The target was a Rieske domain-containing protein from Archaea, and the sequence used may be only one domain of it. Rieske domains typically hold an iron-sulfur cluster for electron transfer.

Target sequence: MPDEYVRVASTSEIPADKMKAVQYKSQQICLANIKGKFCAIKNTCTHLGGPLAQGKLEDHIVECPWHGSRFDLTTGEVRRGPAQTPEPVYEVKVEGTSILIRPK

Starting binder, a 121-residue nanobody: QVQLVESGGGLVQAGGSLRLSCAASGFKDPILAMAWYRQAPGKEREWVAAIFIIDGIPRYADSVKGRFTISRDNAKNTVYLQMNSLKPEDTAVYYCNVVVRISVGLLSDYWGQGTQVTVSA

The predicted pose of the binder on its target:
């Protein structure tokens, strides 16, 4: 059975070209607003656990604030090391002003 | 059994200093990183500083650069946060965080109970 959607934020909490750490059950998720589209990946950098949502956002790429690993927010793929493992991706649905997510 | 014990919090006037300590014990898995986070009332927990066991190189959130210094005792698994030039916005519960390697490609982390820092104007 597919995982349930969980409401994690309102759209007003995350302006365009910003990102925020949100909670899906017990996990922290990096939720980003990329020119009006919301993308979500696990917030814990796969290198050493750095908090991705406190890093830099450029286009659809997030850079971890610890060692500069880069991840594609749309696919979870590593774009630059030292991280070597992709991030889990979350599906995002917007209902009115509510942002809901679930694992992809 | 794993134990993280923070200490050193308290009440201090703006411009003052505090030194936080976190003693880590009982870890069976290799520690890779030690960090400080903080959470003010009504806000999300935020990362403040981190130090890495392999190279000892610290990292800081922009809001604390130049004011806070993270360090560790090489002989012990104890991490410190020296907080200088404190501001009212630094008021928060400060948490110690330890990251370990469980297996190849798998990390886990542990959190202390937190120590309150209150900075009065």
């Amino acid at each position: 059975m597919p995982d349930e959607y969980v409401r994690v934020a309102s759209t007003s909490e995350i302006p365009a070209d910003k990102m925020k750490a949100v909670q899906y059950k017990s996990q922290q998720i990096c939720l980003a607003n990329i020119k009006g589209k919301f993308c979500a990946i696990k917030n814990t950098c796969t290198h050493l656990g750095g908090p991705l949502a406190q890093g830099k956002l450029e286009d659809h790429i997030v850079e971890c604030p610890w060692h500069g690993s880069r991840f594609d927010l749309t696919t979870g793929e590593v774009r630059r090391g030292p991280a070597q493992t992709p991030e889990p991706v979350y599906e995002v649905k917007v209902e009115g002003t509510s942002i809901l997510i679930r694992p992809k | 059994q794993v134990q993280l014990v923070e200490s050193g919090g308290g009440l201090v006037q703006a411009g003052g200093s505090l030194r936080l300590s976190c003693a880590a014990s009982g870890f069976k898995d290799p520690i890779l990183a030690m960090a400080w986070y903080r959470q003010a009332p009504g806000k999300e927990r935020e990362w403040v500083a981190a130090i890495f066991i392999i190279d000892g190189i610290p990292r800081y959130a922009d809001s604390v650069k130049g004011r806070f210094t993270i360090s560790r005792d090489n002989a012990k698994n104890t991490v410190y946060l020296q907080m200088n030039s404190l501001k009212p916005e630094d008021t928060a519960v400060y948490y110690c965080n330890v990251v370990v390697r469980i297996s190849v490609g798998l990390l886990s982390d542990y959190w202390g109970q937190g120590t309150q820092v209150t900075v009065s104007a």

The site lay mostly in target loops, around Leu48, Pro51, Gln54, Pro65, Trp66 and His67, with Lys20 on a strand. Numbering is sequential along each chain and follows no antibody scheme. Each step mutated the template, meaning the best design so far. All structures and outcomes were computed, and nothing was measured in the lab.

## Step 1: F52Y and R59G

In the binder's CDR2, Phe52 lay against target Leu48, Trp66 and His67, while Arg59 rested on Trp66 and hydrogen-bonded to its backbone. With F52Y and R59G, severe impairment of binding was predicted. No reliable pose emerged. Losing the arginine side chain or adding the hydroxyl could have been responsible.

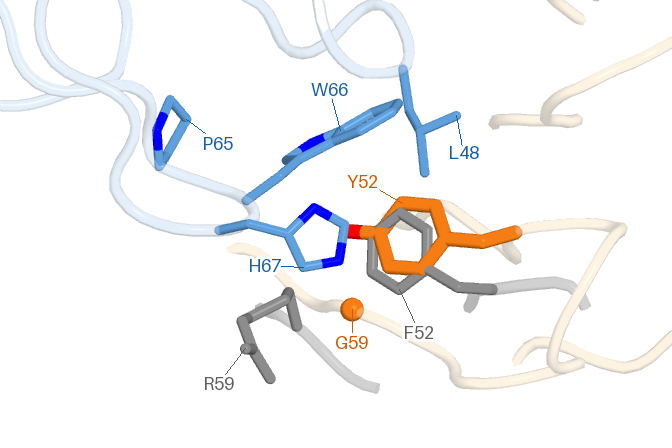
F52Y and R59G near target Leu48, Pro65, Trp66 and His67, with old side chains gray, new ones orange and target residues blue. Here and below, any dashes link polar atoms that lie close in one sampled model; the text counts only contacts that most of the models share.

## Step 2: D109Q

Binder Asp109, in CDR3, had no consistent target contact. The D109Q variant was predicted to bind better and became the template. Gln109 grazed target Thr44 and Gly49. Such light contact explained little, though removing a charge may have eased the loop's approach.

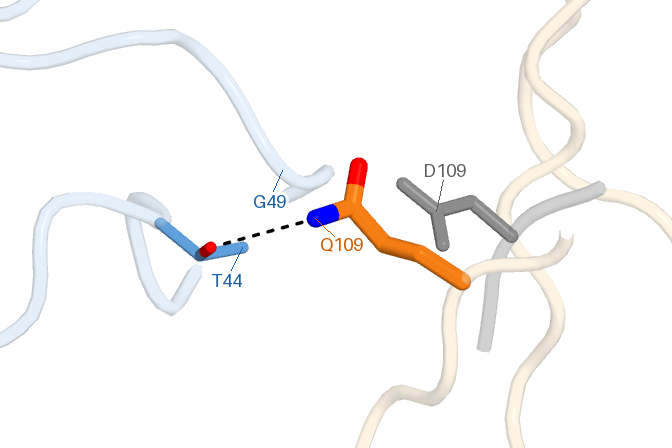
D109Q beside target Thr44 and Gly49.

## Step 3: F52A, R101L and L107V

Besides Phe52, this step changed CDR3's Arg101, which brushed target His47, and Leu107, which sat against target Thr46 and Leu48. Together, the mutations were expected to make a looser binder than the template. Ala52 only grazed Leu48 and His67, Leu101 made no lasting contact, and Val107 skimmed Lys42 and Thr44 through His47. New contacts elsewhere, including hydrogen bonds from binder Asp55 and Arg59 to His67, apparently could not replace the lost packing.

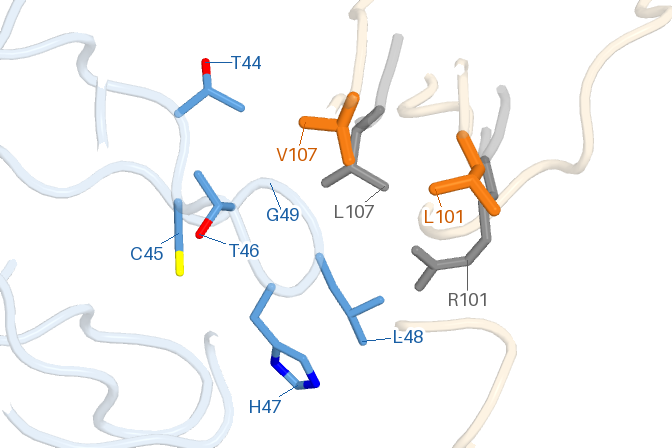
L107V and R101L beside target Thr44 through Gly49.

## Step 4: R59W and V99Y

Binder Arg59 held target Trp66, and Val99 in CDR3 lightly touched target Leu48. The computed verdict on R59W with V99Y was much worsened binding. The variant found no dependable pose. Either large ring might have crowded the interface, and tryptophan may have been unable to keep the arginine's hydrogen bond.

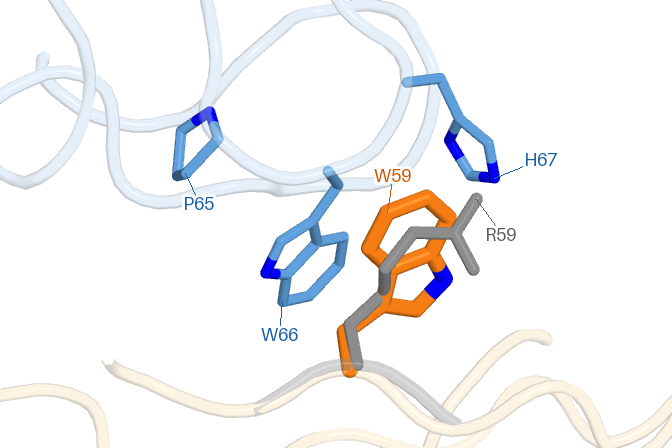
R59W near target Pro65, Trp66 and His67.

## Step 5: A50V and Q109L

Binder Ala50, in CDR2, sat against target Trp66, and Gln109 grazed Thr44 and Gly49. Predicted engagement of the target intensified with A50V and Q109L, and both entered the template. Val50 stayed on Trp66, while Leu109 settled against Thr44. Extra nonpolar surface plausibly suited the indole ring and the threonine's methyl group, but the credit could not be divided.

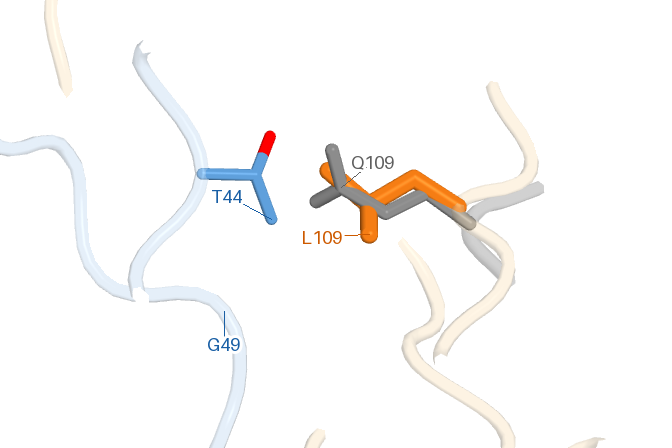
Q109L beside target Thr44 and Gly49.

## Step 6: V50T and F52L

Binder Val50 and Phe52 both contacted target Trp66, with Phe52 also reaching Leu48 and His67. Computed against the template, V50T with F52L was strongly negative for binding. Thr50 remained on Trp66, but Leu52 kept only Leu48, and binder Arg59 now leaned on His67. Losing the phenyl ring probably cost aromatic packing, and threonine's hydroxyl may have added a penalty.

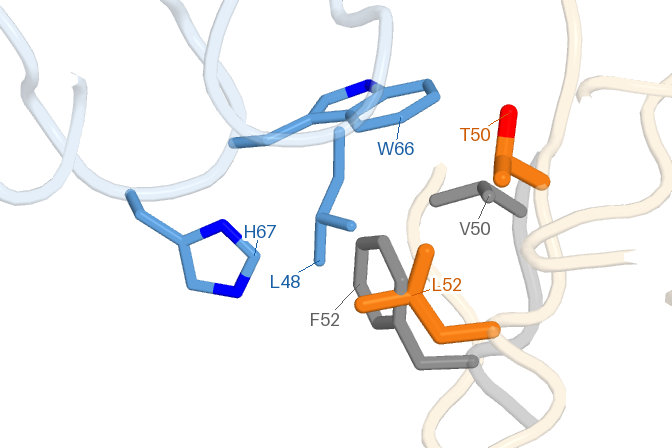
F52L and V50T near target Leu48, Trp66 and His67.

## Step 7: L32V and L107I

Binder Leu32, in CDR1, shared target Leu48 with Leu107, which also touched Thr46. No net effect on binding was predicted for L32V with L107I, so the template stood. Both new residues kept Leu48, though Ile107 lost Thr46. Binder Glu44 gained target Val22, and binder Gly105 made a backbone hydrogen bond with target Thr85. Leu48 seemed to accept differently shaped aliphatic partners.

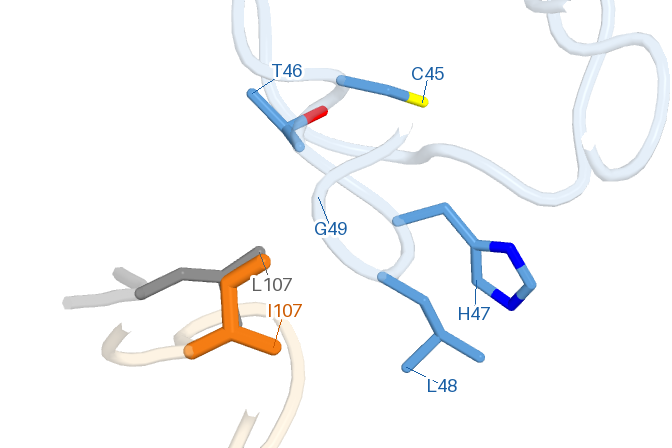
L107I beside target Cys45 through Gly49.

## Step 8: R101L

Binder Arg101 lightly touched target His47 and Leu48. The R101L variant was modelled to bind about equally and was not kept. Leu101 had no persistent target contact, suggesting that the arginine contributed little in this template.

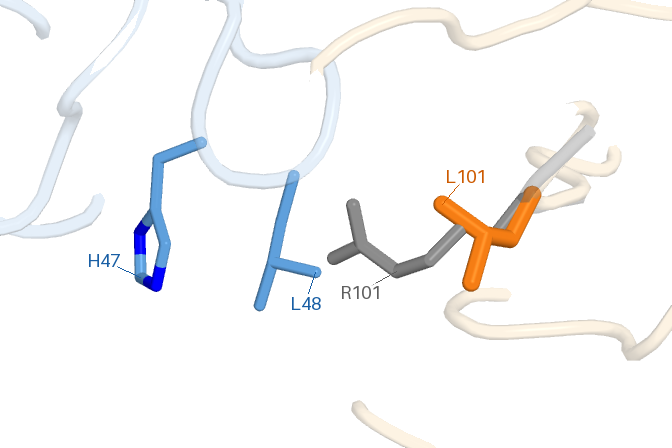
R101L near target His47 and Leu48.

## Step 9: V99D and R101L

Binder Val99 and Arg101 both brushed target Leu48, and Arg101 also His47. V99D with R101L was predicted to make a far looser binder. No credible pose was found. Since R101L alone had been neutral, Asp99 was the likely cause, perhaps because its charge was costly to bury beside Leu48.

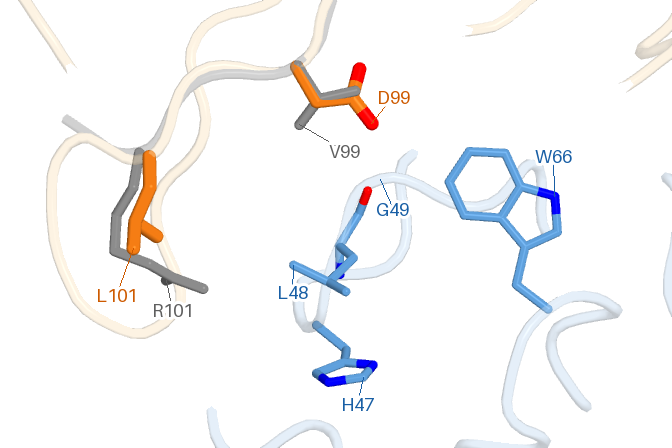
V99D and R101L, laid onto the template's pose, near target His47, Leu48, Gly49 and Trp66.

## Step 10: L107I

Binder Leu107 rested on target Thr46 and Leu48. For L107I alone, the computed verdict was steady binding, and the template was unchanged. Ile107 kept Leu48 but released Thr46, so packing on that threonine appeared dispensable.

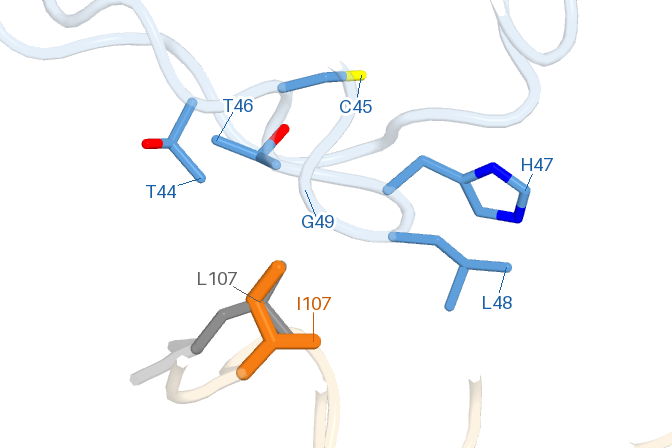
L107I beside target Thr44 through Gly49.

## Step 11: L32W and L107K

Binder Leu32 and Leu107 both lay against target Leu48, the latter also against Thr46. Modelled engagement waned with L32W and L107K. Trp32 stayed on Leu48, while Lys107 lay along His47 and Leu48 and hydrogen-bonded to the Thr46 backbone. Binder Leu109, however, lost target Thr44. That loss, the added bulk or the charge beside a nonpolar patch may have outweighed the new bond.

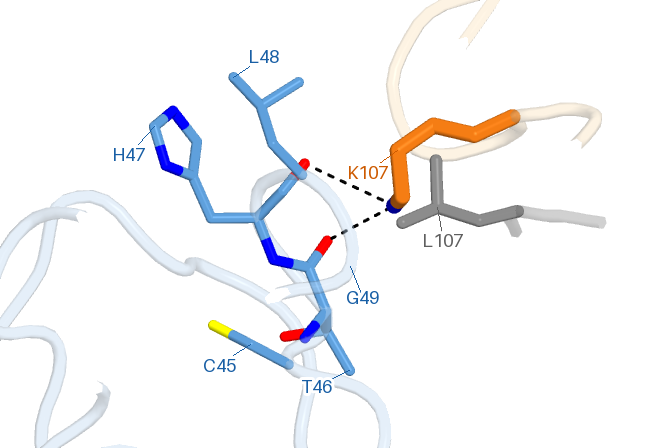
L107K beside target Cys45 through Gly49.

## Step 12: V50K and L107I

Binder Val50 faced target Trp66, and Leu107 covered Thr46 and Leu48. The computed outcome of V50K with L107I was sharply negative for binding. The variant had no trustworthy pose. L107I had been harmless alone, which pointed to Lys50, a long, charged side chain that probably could not fit against Trp66.

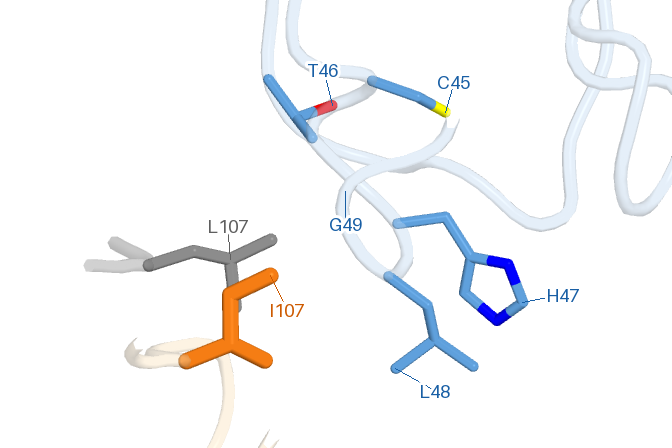
L107I near target Cys45 through Gly49.

## Step 13: V50L and F52Y

Binder Val50 touched target Trp66, beside Phe52 on Leu48, Trp66 and His67. From V50L and F52Y followed a large predicted impairment of binding. Leu50 kept Trp66, but Tyr52 retained only Leu48. Binder Ala35 gained Trp66 and Arg59 gained His67, while the binder's framework Trp47 lost its packing on target Gln54. Enlarging both residues may have overfilled the space and shifted the binder.

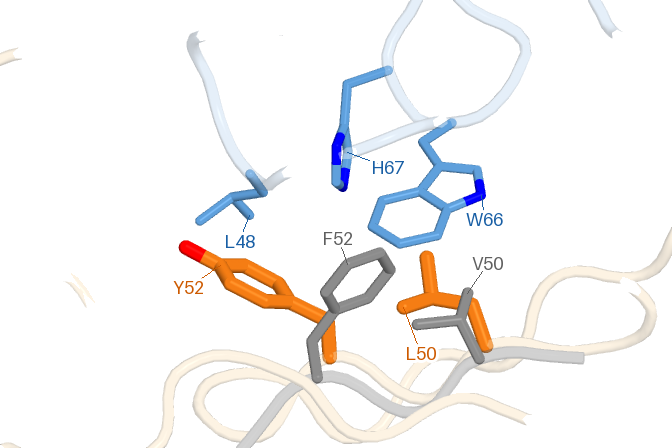
F52Y and V50L near target Leu48, Trp66 and His67.

## Step 14: V99I and L107T

Binder Val99 grazed target Leu48, against which Leu107 sat firmly. The variant with V99I and L107T was expected to bind worse. Ile99 reached Trp66, but Thr107 only brushed Leu48. Binder Leu32 also lost Leu48, and Leu109 lost target Thr44. Thinner nonpolar cover over this loop was a plausible reason.

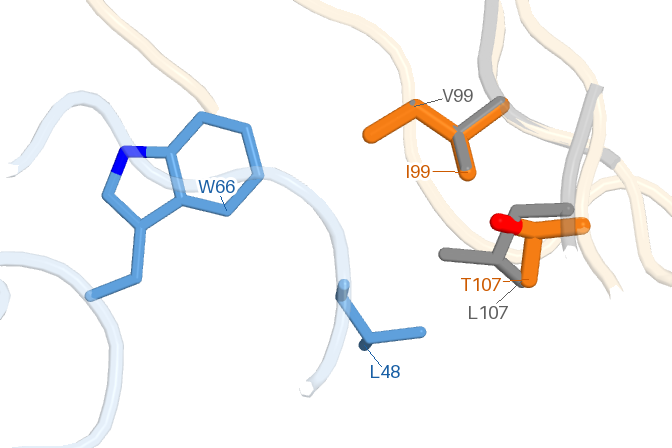
L107T and V99I near target Leu48 and Trp66, with the old binder laid onto the new pose.

## Step 15: F52Y and G105N

Binder Phe52 spanned target Leu48, Trp66 and His67, while Gly105 in CDR3 skimmed target Thr85. F52Y with G105N was computed to make a much looser binder. Yet Tyr52 kept those partners and hydrogen-bonded to His67, and Asn105 hydrogen-bonded to Thr85. Binder Trp47 again lost its packing on Gln54, but the contacts hardly explained so large a drop. Tyr52 had accompanied heavy predicted losses each time, though never as the sole mutation.

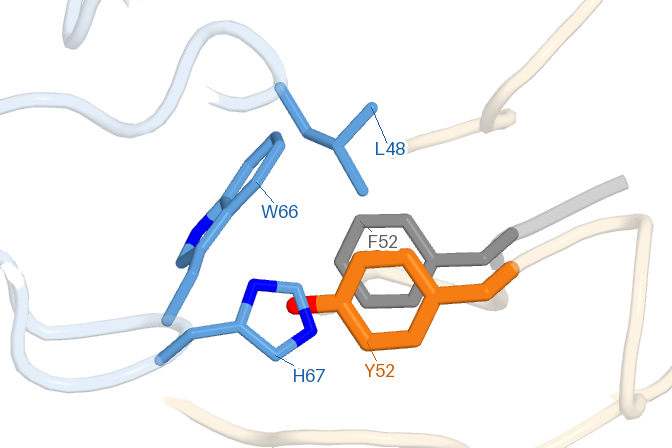
F52Y near target Leu48, Trp66 and His67.

## Step 16: L32Y, G105L and L107M

Binder Leu32 and Leu107 rested on target Leu48, Leu107 also on Thr46, and Gly105 lay near Thr85. The predicted verdict on these mutations was steady binding, and none was kept. Tyr32 held Leu48, Leu105 brushed Gln84 and Thr85, and Met107 covered Thr46, Leu48 and Gly49. Binder Val99 gained packing on Leu48 and Glu44 on Val22, but Phe52 lost Leu48 and Leu109 lost Thr44. The gains and losses may have cancelled.

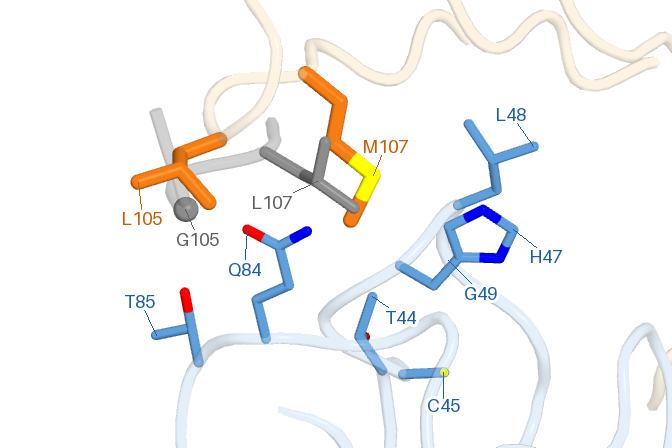
L107M and G105L near target Thr44, Cys45, His47, Leu48, Gly49, Gln84 and Thr85.

## Step 17: V99N, L106D and L107V

In CDR3, Val99 brushed target Leu48, Leu106 had no regular contact, and Leu107 lay on Thr46 and Leu48. Predicted engagement intensified with these mutations, and all were carried forward. Asn99 hydrogen-bonded to the backbone of Leu48 and Gly49, Val107 nestled against Thr44, Leu48 and Gly49, and Asp106 stayed clear of the target. Binder Arg101 gained a hydrogen bond to the Thr46 backbone. Unlike aspartate, asparagine is neutral and can donate hydrogen bonds, which may explain its fit, although no mutation here was tested alone.

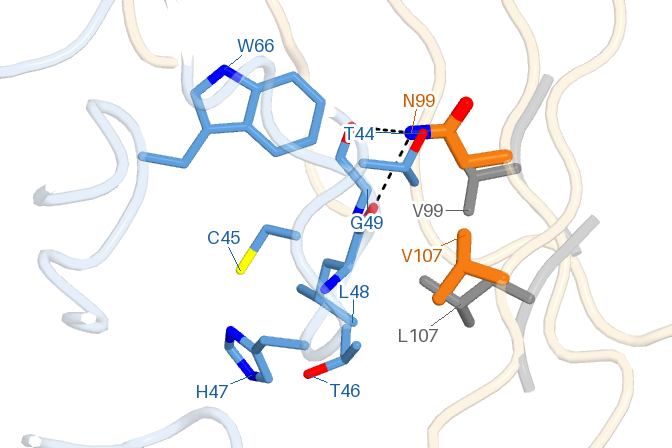
L107V and V99N near target Thr44 through Gly49 and Trp66.

## The resulting design

The step 17 variant was the best overall, with a confidently modelled interface and far better predicted binding than the start. It carried A50V, V99N, L106D, L107V and D109L.

Final sequence: QVQLVESGGGLVQAGGSLRLSCAASGFKDPILAMAWYRQAPGKEREWVAVIFIIDGIPRYADSVKGRFTISRDNAKNTVYLQMNSLKPEDTAVYYCNVNVRISVGDVSLYWGQGTQVTVSA

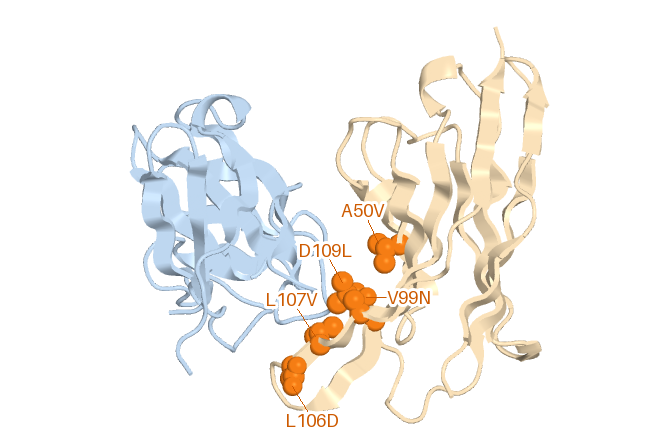
The final complex, with the target pale blue, the binder pale orange and side chains differing from the start as orange spheres.

## What the predictions favored

Around target Trp66, the predictions favored a small nonpolar residue at binder position 50, Phe52 spanning Leu48, Trp66 and His67, and Arg59 bonding to the Trp66 backbone. In the framework, Trp47 covered target Pro51, Gln54, Pro65 and Trp66, and Glu44 formed a salt bridge with target Lys20, though neither was varied.

Along target Thr44 to Gly49, they favored nonpolar side chains at binder positions 32, 107 and 109, with some freedom of shape at 32 and 107. The best design also met that loop's backbone with hydrogen bonds from Asn99 and Arg101.

The predictions argued against lysine at 50 and aspartate at 99. Less directly, since other mutations came along, they disfavored replacing Phe52 or Arg59 and putting lysine or threonine at 107. New hydrogen bonds did not rescue variants that gave up packing elsewhere.